Interviewer: The target is a thiamine-binding protein domain-containing protein from Halanaerobium.

Target sequence: MLERSDLMKAAVDIQCLPLGAVAKEEIYALVDQAIKVIEKAGHDYTVSAFSTTIEGDLEEIWATALEAHLAVQKAAGSNVISYLKLATGPELGTTAEKLARQVKAKEDE

Starting minibinder: GPTLSFDELLDAMKEAIEAVLDDDPEPVEARFTDEDGDTDIDMFVQPDPDDEDGLNVIIEIIILTFPNN

Designer: Every verdict on binding, like every structure, comes from a computed prediction rather than a measurement.

Interviewer: Is the F66R variant predicted to be the better binder?

Designer: Yes, predicted better, so it becomes the parent sequence. In a binder loop, Phe66 rests against target Asn79 and hydrogen-bonds through its backbone to target Gln73. Arg66 only grazes both, while binder Thr65 gains packing against target Leu70. Arginine may suit a partly exposed position better, though the contacts offer no clear explanation.

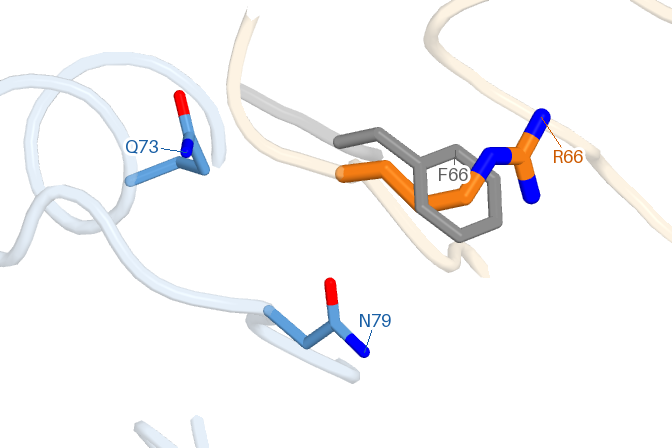
F66R beside target Gln73 and Asn79, with the old side chain gray, the new one orange and target residues blue. Each close-up shows one of several predicted models, with close polar atoms joined by dashes; the discussion ignores those that don't recur across predictions.

Interviewer: Would I17A/R66F bind better or worse than the parent sequence?

Designer: Worse, by prediction. Ile17, in the binder's first helix, brushes target Leu2, Leu58 and Thr88, whereas alanine reaches only Leu2. Phe66 settles back against target Asn79. Undoing the earlier gain probably contributes, but the alanine's share is unknown.

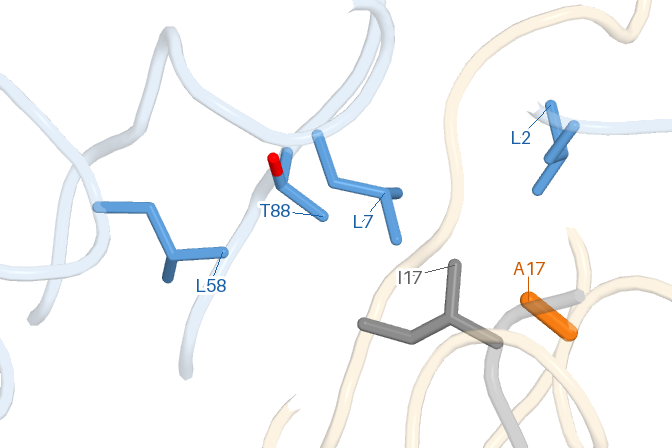
I17A with target Leu2, Leu7, Leu58 and Thr88.

Interviewer: Would L64R hurt the binder's grip?

Designer: No, predicted binding holds steady, and a tie leaves the parent sequence in place. Leu64, on the binder's third strand, lightly touches target His69 and Asn79 through Ile81. Arginine lies more closely against Ile81, to no evident benefit.

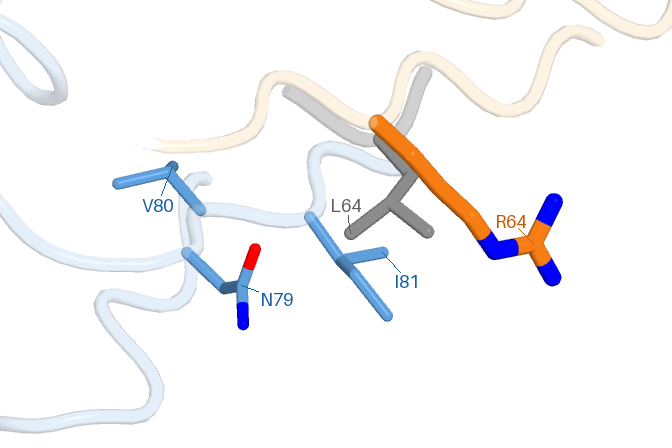
L64R near target Asn79, Val80 and Ile81.

Interviewer: How does L21F/I58W change affinity?

Designer: It is predicted to lower it. Binder helix position 21 has no lasting target contact with either side chain. On the third strand, Trp58 meets target Lys85 and Ala87 just as isoleucine does, while binder Pro67 loses target Asn79 and Thr65 trades target Leu70 for a hydrogen bond to Gln73. The added bulk may fit poorly, but neither mutation is isolated.

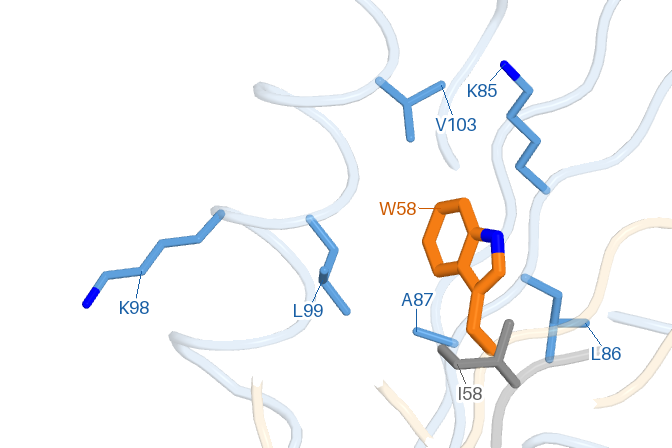
I58W with target residues including Lys85, Leu86 and Ala87.

Interviewer: Does L10P/T39N strengthen or weaken the complex?

Designer: Neither, in the prediction. Pro10 keeps leucine's contact with target Glu59 and adds Trp62, while position 39, on the binder's second strand, still just skims target Leu70. Proline usually disrupts helices, so this tolerance is surprising.

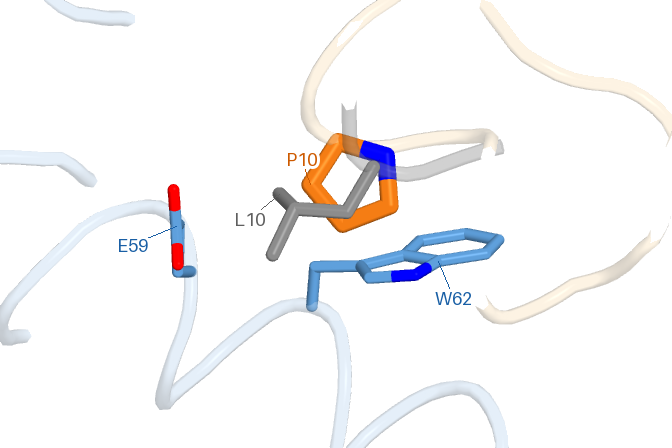
L10P beside target Glu59 and Trp62.

Interviewer: Is D50R/I63V predicted to be the better binder?

Designer: No, predicted comparable. Binder loop position 50 makes no consistent target contact either way. On the third strand, Ile63 nestles against target Trp62, His69 and Leu84. The shorter valine keeps His69 and the backbone hydrogen bond to target Ser82, which may be enough here.

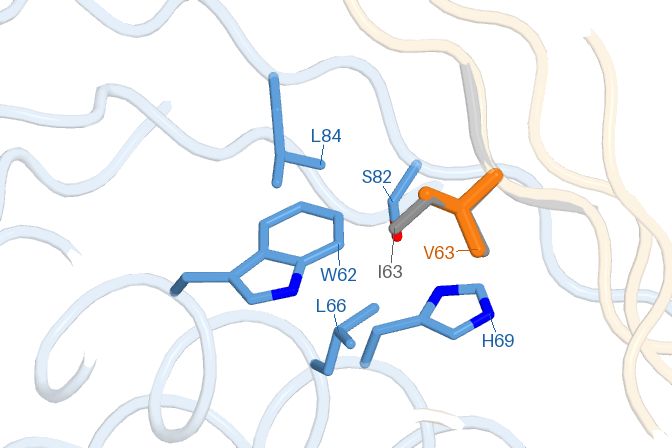
I63V among target Trp62, His69, Ser82 and Leu84.

Interviewer: Would I63L/R66A bind better or worse?

Designer: Neither; it is modelled as about the same. Leu63 loses target Trp62 but retains His69, Leu84 and the backbone bond to Ser82. Ala66 grazes target Gln73 and Asn79 as arginine does, hinting that the positive charge is dispensable.

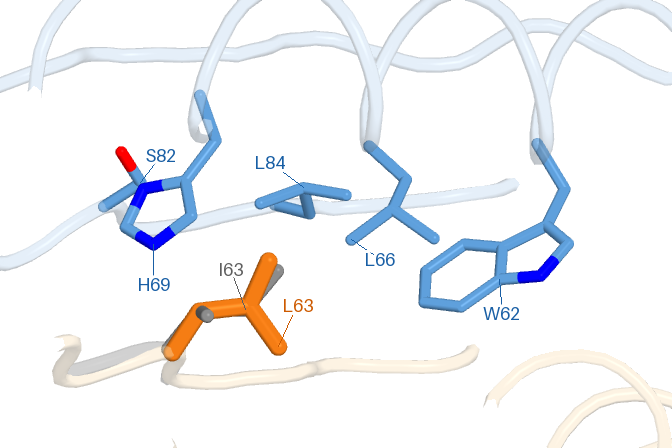
I63L with target Trp62, His69, Ser82 and Leu84.

Interviewer: Would E15D/L55K loosen the binder's hold?

Designer: No, binding is expected to stay level. Binder helix position 15 remains without a stable target contact, and loop residue Lys55 leans on target Pro90 as leucine does, plausibly through its hydrocarbon stem. A salt bridge appears between binder Glu18 and target Arg4, without a net gain.

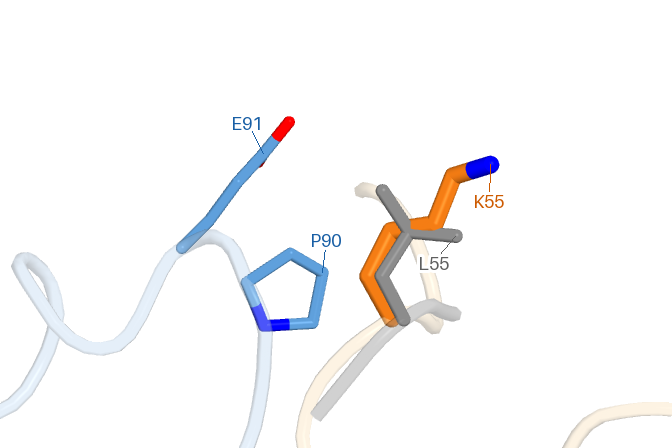
L55K next to target Pro90 and Glu91.

Interviewer: What does I58V/I61G do to affinity?

Designer: It lowers predicted affinity sharply, and the binder sits differently. Ile61 normally presses against target Trp62 and Leu84 and pairs with the Leu84 backbone. Gly61 pairs with target Val80 instead, while binder position 58 moves from target Lys85 and Ala87 to Ile81 and Tyr83. Glycine removes a hydrophobic anchor and favors strands poorly, which could explain the slip, though the valine may contribute.

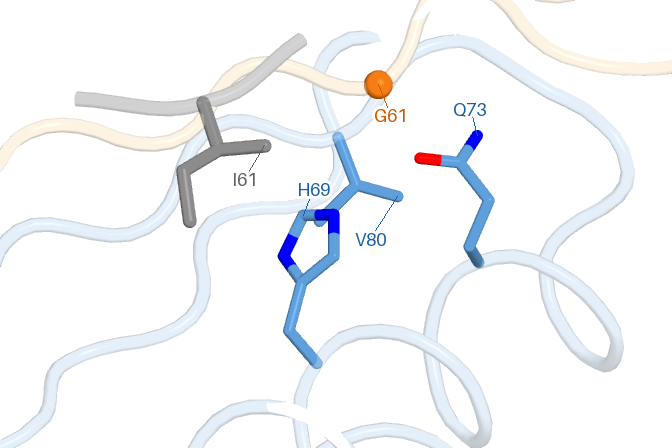
I61G, with the old binder laid onto the new pose, near target His69, Gln73 and Val80.

Interviewer: Does K14R/E18L strengthen or weaken the complex?

Designer: It is predicted to do neither. In the binder's first helix, Arg14 preserves lysine's salt bridge to target Glu59 but not its packing there. Leu18 reaches target Leu2 and Leu7, where glutamate only brushes Leu2. These changes may offset each other, or simply matter little.

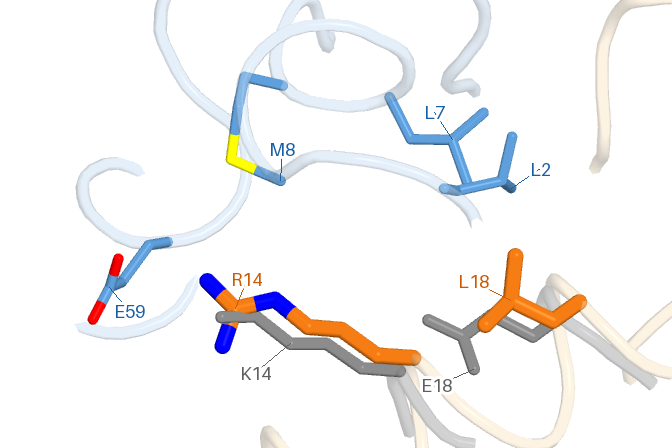
K14R and E18L with target Leu2, Leu7, Met8 and Glu59.

Interviewer: Is E60D predicted to bind better?

Designer: No, predicted comparable. Glu60, on the third strand, has only glancing contact with target Leu84 and Lys85. Aspartate forms a salt bridge with Lys85, but binder Ile58 loses its packing against that lysine, so one interaction may just replace another.

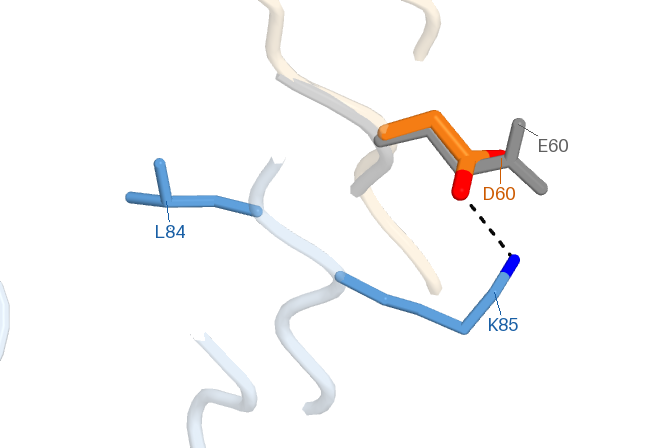
E60D beside target Leu84 and Lys85.

Interviewer: Would L10V/I63L bind better or worse than the parent sequence?

Designer: Worse, as modelled. Val10 still meets target Glu59. Leu63 keeps target His69 and the Ser82 backbone bond, but now loses both Trp62 and Leu84. Since I63L is tolerated alongside R66A, the cost may lie in this combination or in valine's weaker preference for helices.

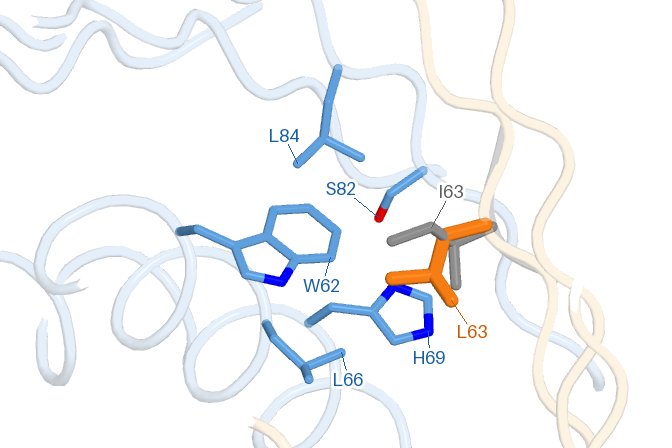
I63L amid target Trp62, Leu66, His69 and Leu84.

Interviewer: Would T65S hurt the grip?

Designer: No, computed binding holds steady. At the end of the third strand, serine keeps threonine's hydrogen bond to target His69, its packing against His69 and Gln73, and its backbone pairing with Val80. Only target Leu70 is lost, so the methyl group seems expendable.

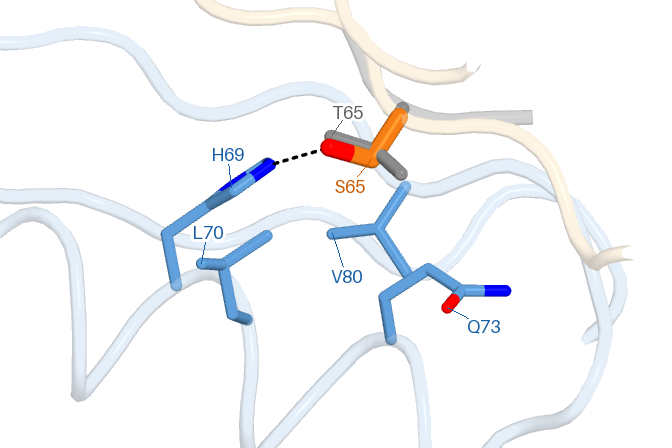
T65S with target His69, Leu70, Gln73 and Val80.

Interviewer: How does M13A change affinity?

Designer: The prediction is that it falls. Met13 extends from the binder's first helix onto target Trp62, and alanine makes no lasting target contact. Binder Thr65 and Arg66 also adjust their contacts, but the likeliest cause is the loss of hydrophobic cover over that tryptophan.

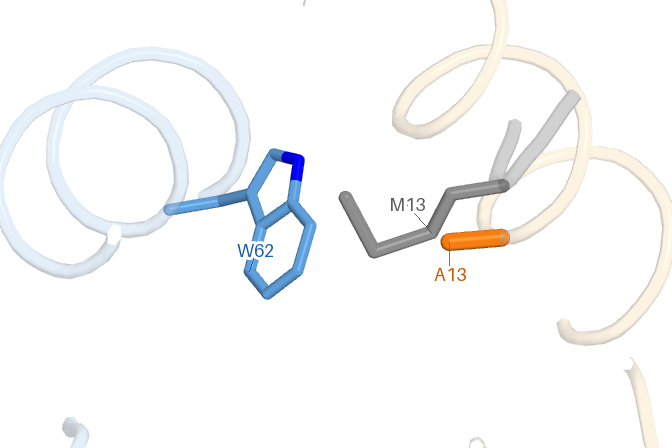
M13A beside target Trp62.

Interviewer: Does I58M strengthen or weaken the complex?

Designer: It weakens the modelled complex. Methionine keeps target Lys85 but loses Ala87, and binder Lys14 stops packing against target Glu59. Isoleucine's particular size and branching probably suit this strand position, consistent with the setbacks for the variants carrying tryptophan or valine here.

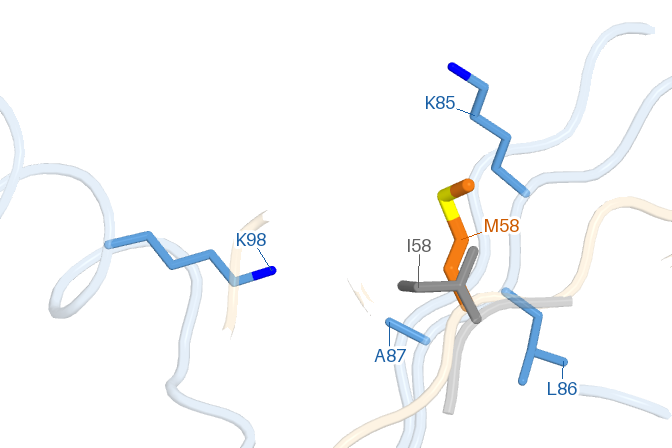
I58M near target Lys85, Leu86 and Ala87.

Interviewer: Is E60Q/I63W predicted to be the better binder?

Designer: No, predicted worse. Gln60 skims target Leu84 and Lys85 as glutamate does. Trp63 keeps target His69 and Leu84 and adds Leu66 and Leu70, but gives up Trp62. Nearby, binder Thr65 loses target Leu70, and binder Pro67 loses target Asn79. The large ring may crowd its neighbors, although its effect is not isolated.

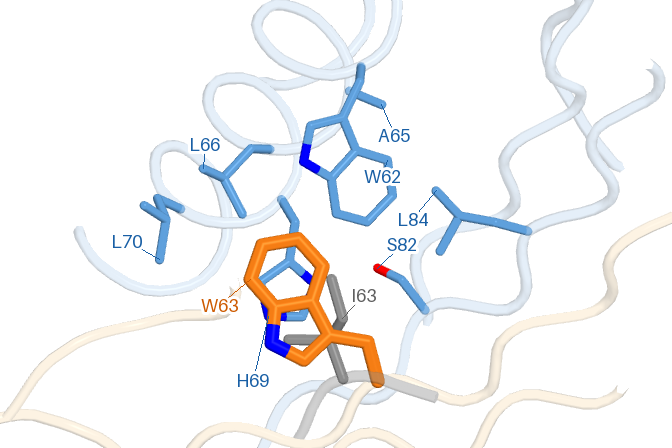
I63W among target Trp62, Leu66, His69, Leu70 and Leu84.

Interviewer: Would L9F/I59V bind better or worse?

Designer: Better, by prediction, and both mutations join F66R in the parent sequence. In the first helix, Phe9 lies against target Trp62 as leucine does. On the third strand, Val59 retains isoleucine's packing and backbone pairing with target Leu86. Binder Ile17 also settles onto target Thr88. An aromatic partner may suit the tryptophan, or valine may allow a closer fit; neither can take the credit alone.

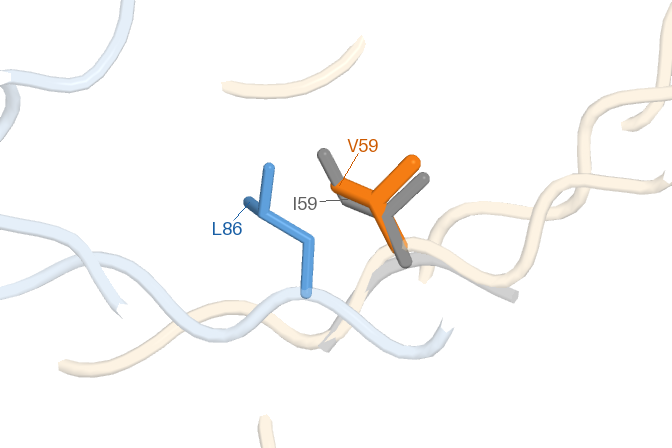
I59V against target Leu86.

Interviewer: Would L10Y/E18Y hurt the binder's grip?

Designer: No, binding is expected to match the new parent sequence, which stays. Tyr10 adds target Leu58 to leucine's contacts with Glu59 and Trp62. Tyr18 grazes target Met8 instead of Arg4 and Leu7. Binder Lys14 loses its salt bridge and packing with target Glu59, perhaps cancelling any gain.

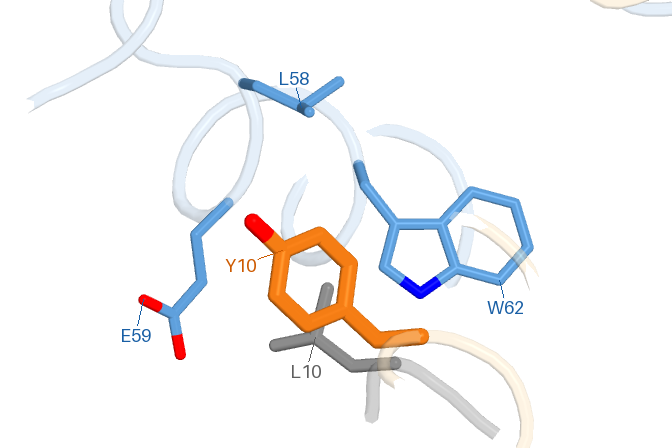
L10Y with target Leu58, Glu59 and Trp62.

Interviewer: How does F9S change affinity?

Designer: It lowers predicted affinity, so Phe9 stays. Serine still touches target Trp62 and even hydrogen-bonds to it, but binder Ile17 loses its packing on target Thr88. A small polar group seems a poor substitute for a broad hydrophobic face.

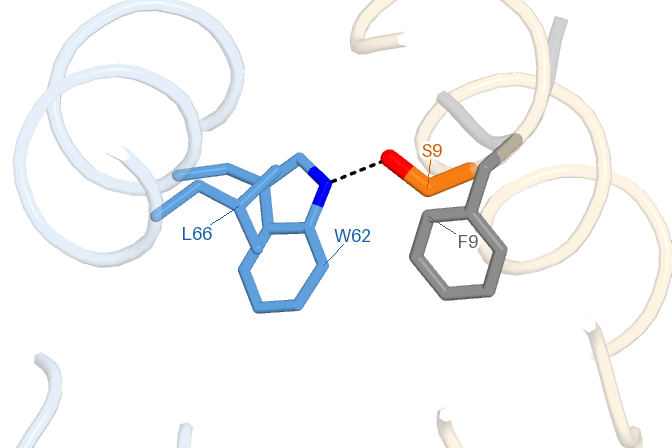
F9S beside target Trp62 and Leu66.

Interviewer: Which design comes out best overall?

Designer: L9F/I59V/F66R, which is predicted to bind far better than the start, with a confidently modelled interface.

Its sequence: GPTLSFDEFLDAMKEAIEAVLDDDPEPVEARFTDEDGDTDIDMFVQPDPDDEDGLNVIVEIIILTRPNN

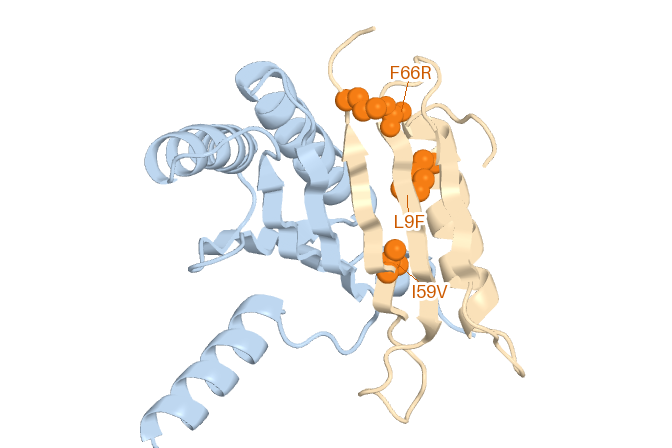
The final complex, with the target pale blue, the binder pale orange and the side chains changed by L9F/I59V/F66R as orange spheres.

Interviewer: What does this target want from a binder?

Designer: The predictions favor a strand whose backbone, at binder positions 57, 59, 61, 63 and 65, pairs with target Thr88, Leu86, Leu84, Ser82 and Val80 respectively. Its preferred side chains are branched and hydrophobic: isoleucine at 58 and 61, valine at 59 in company with Phe9, and isoleucine or something close in size at 63. Threonine or serine at 65 supplies a hydroxyl for target His69.

They also favor hydrophobic cover around target Trp62, supplied by binder Phe9, Leu10 and Met13 from the helix and Ile61 and Ile63 from the strand. Binder position 66 does better with arginine than phenylalanine, while 18, 55 and 64 appear tolerant, and added salt bridges bring no clear benefit.

The predictions argue against shrinking binder positions 9 or 13 or replacing Ile58 and, on the evidence of paired mutations, against glycine at 61 or tryptophan at 63.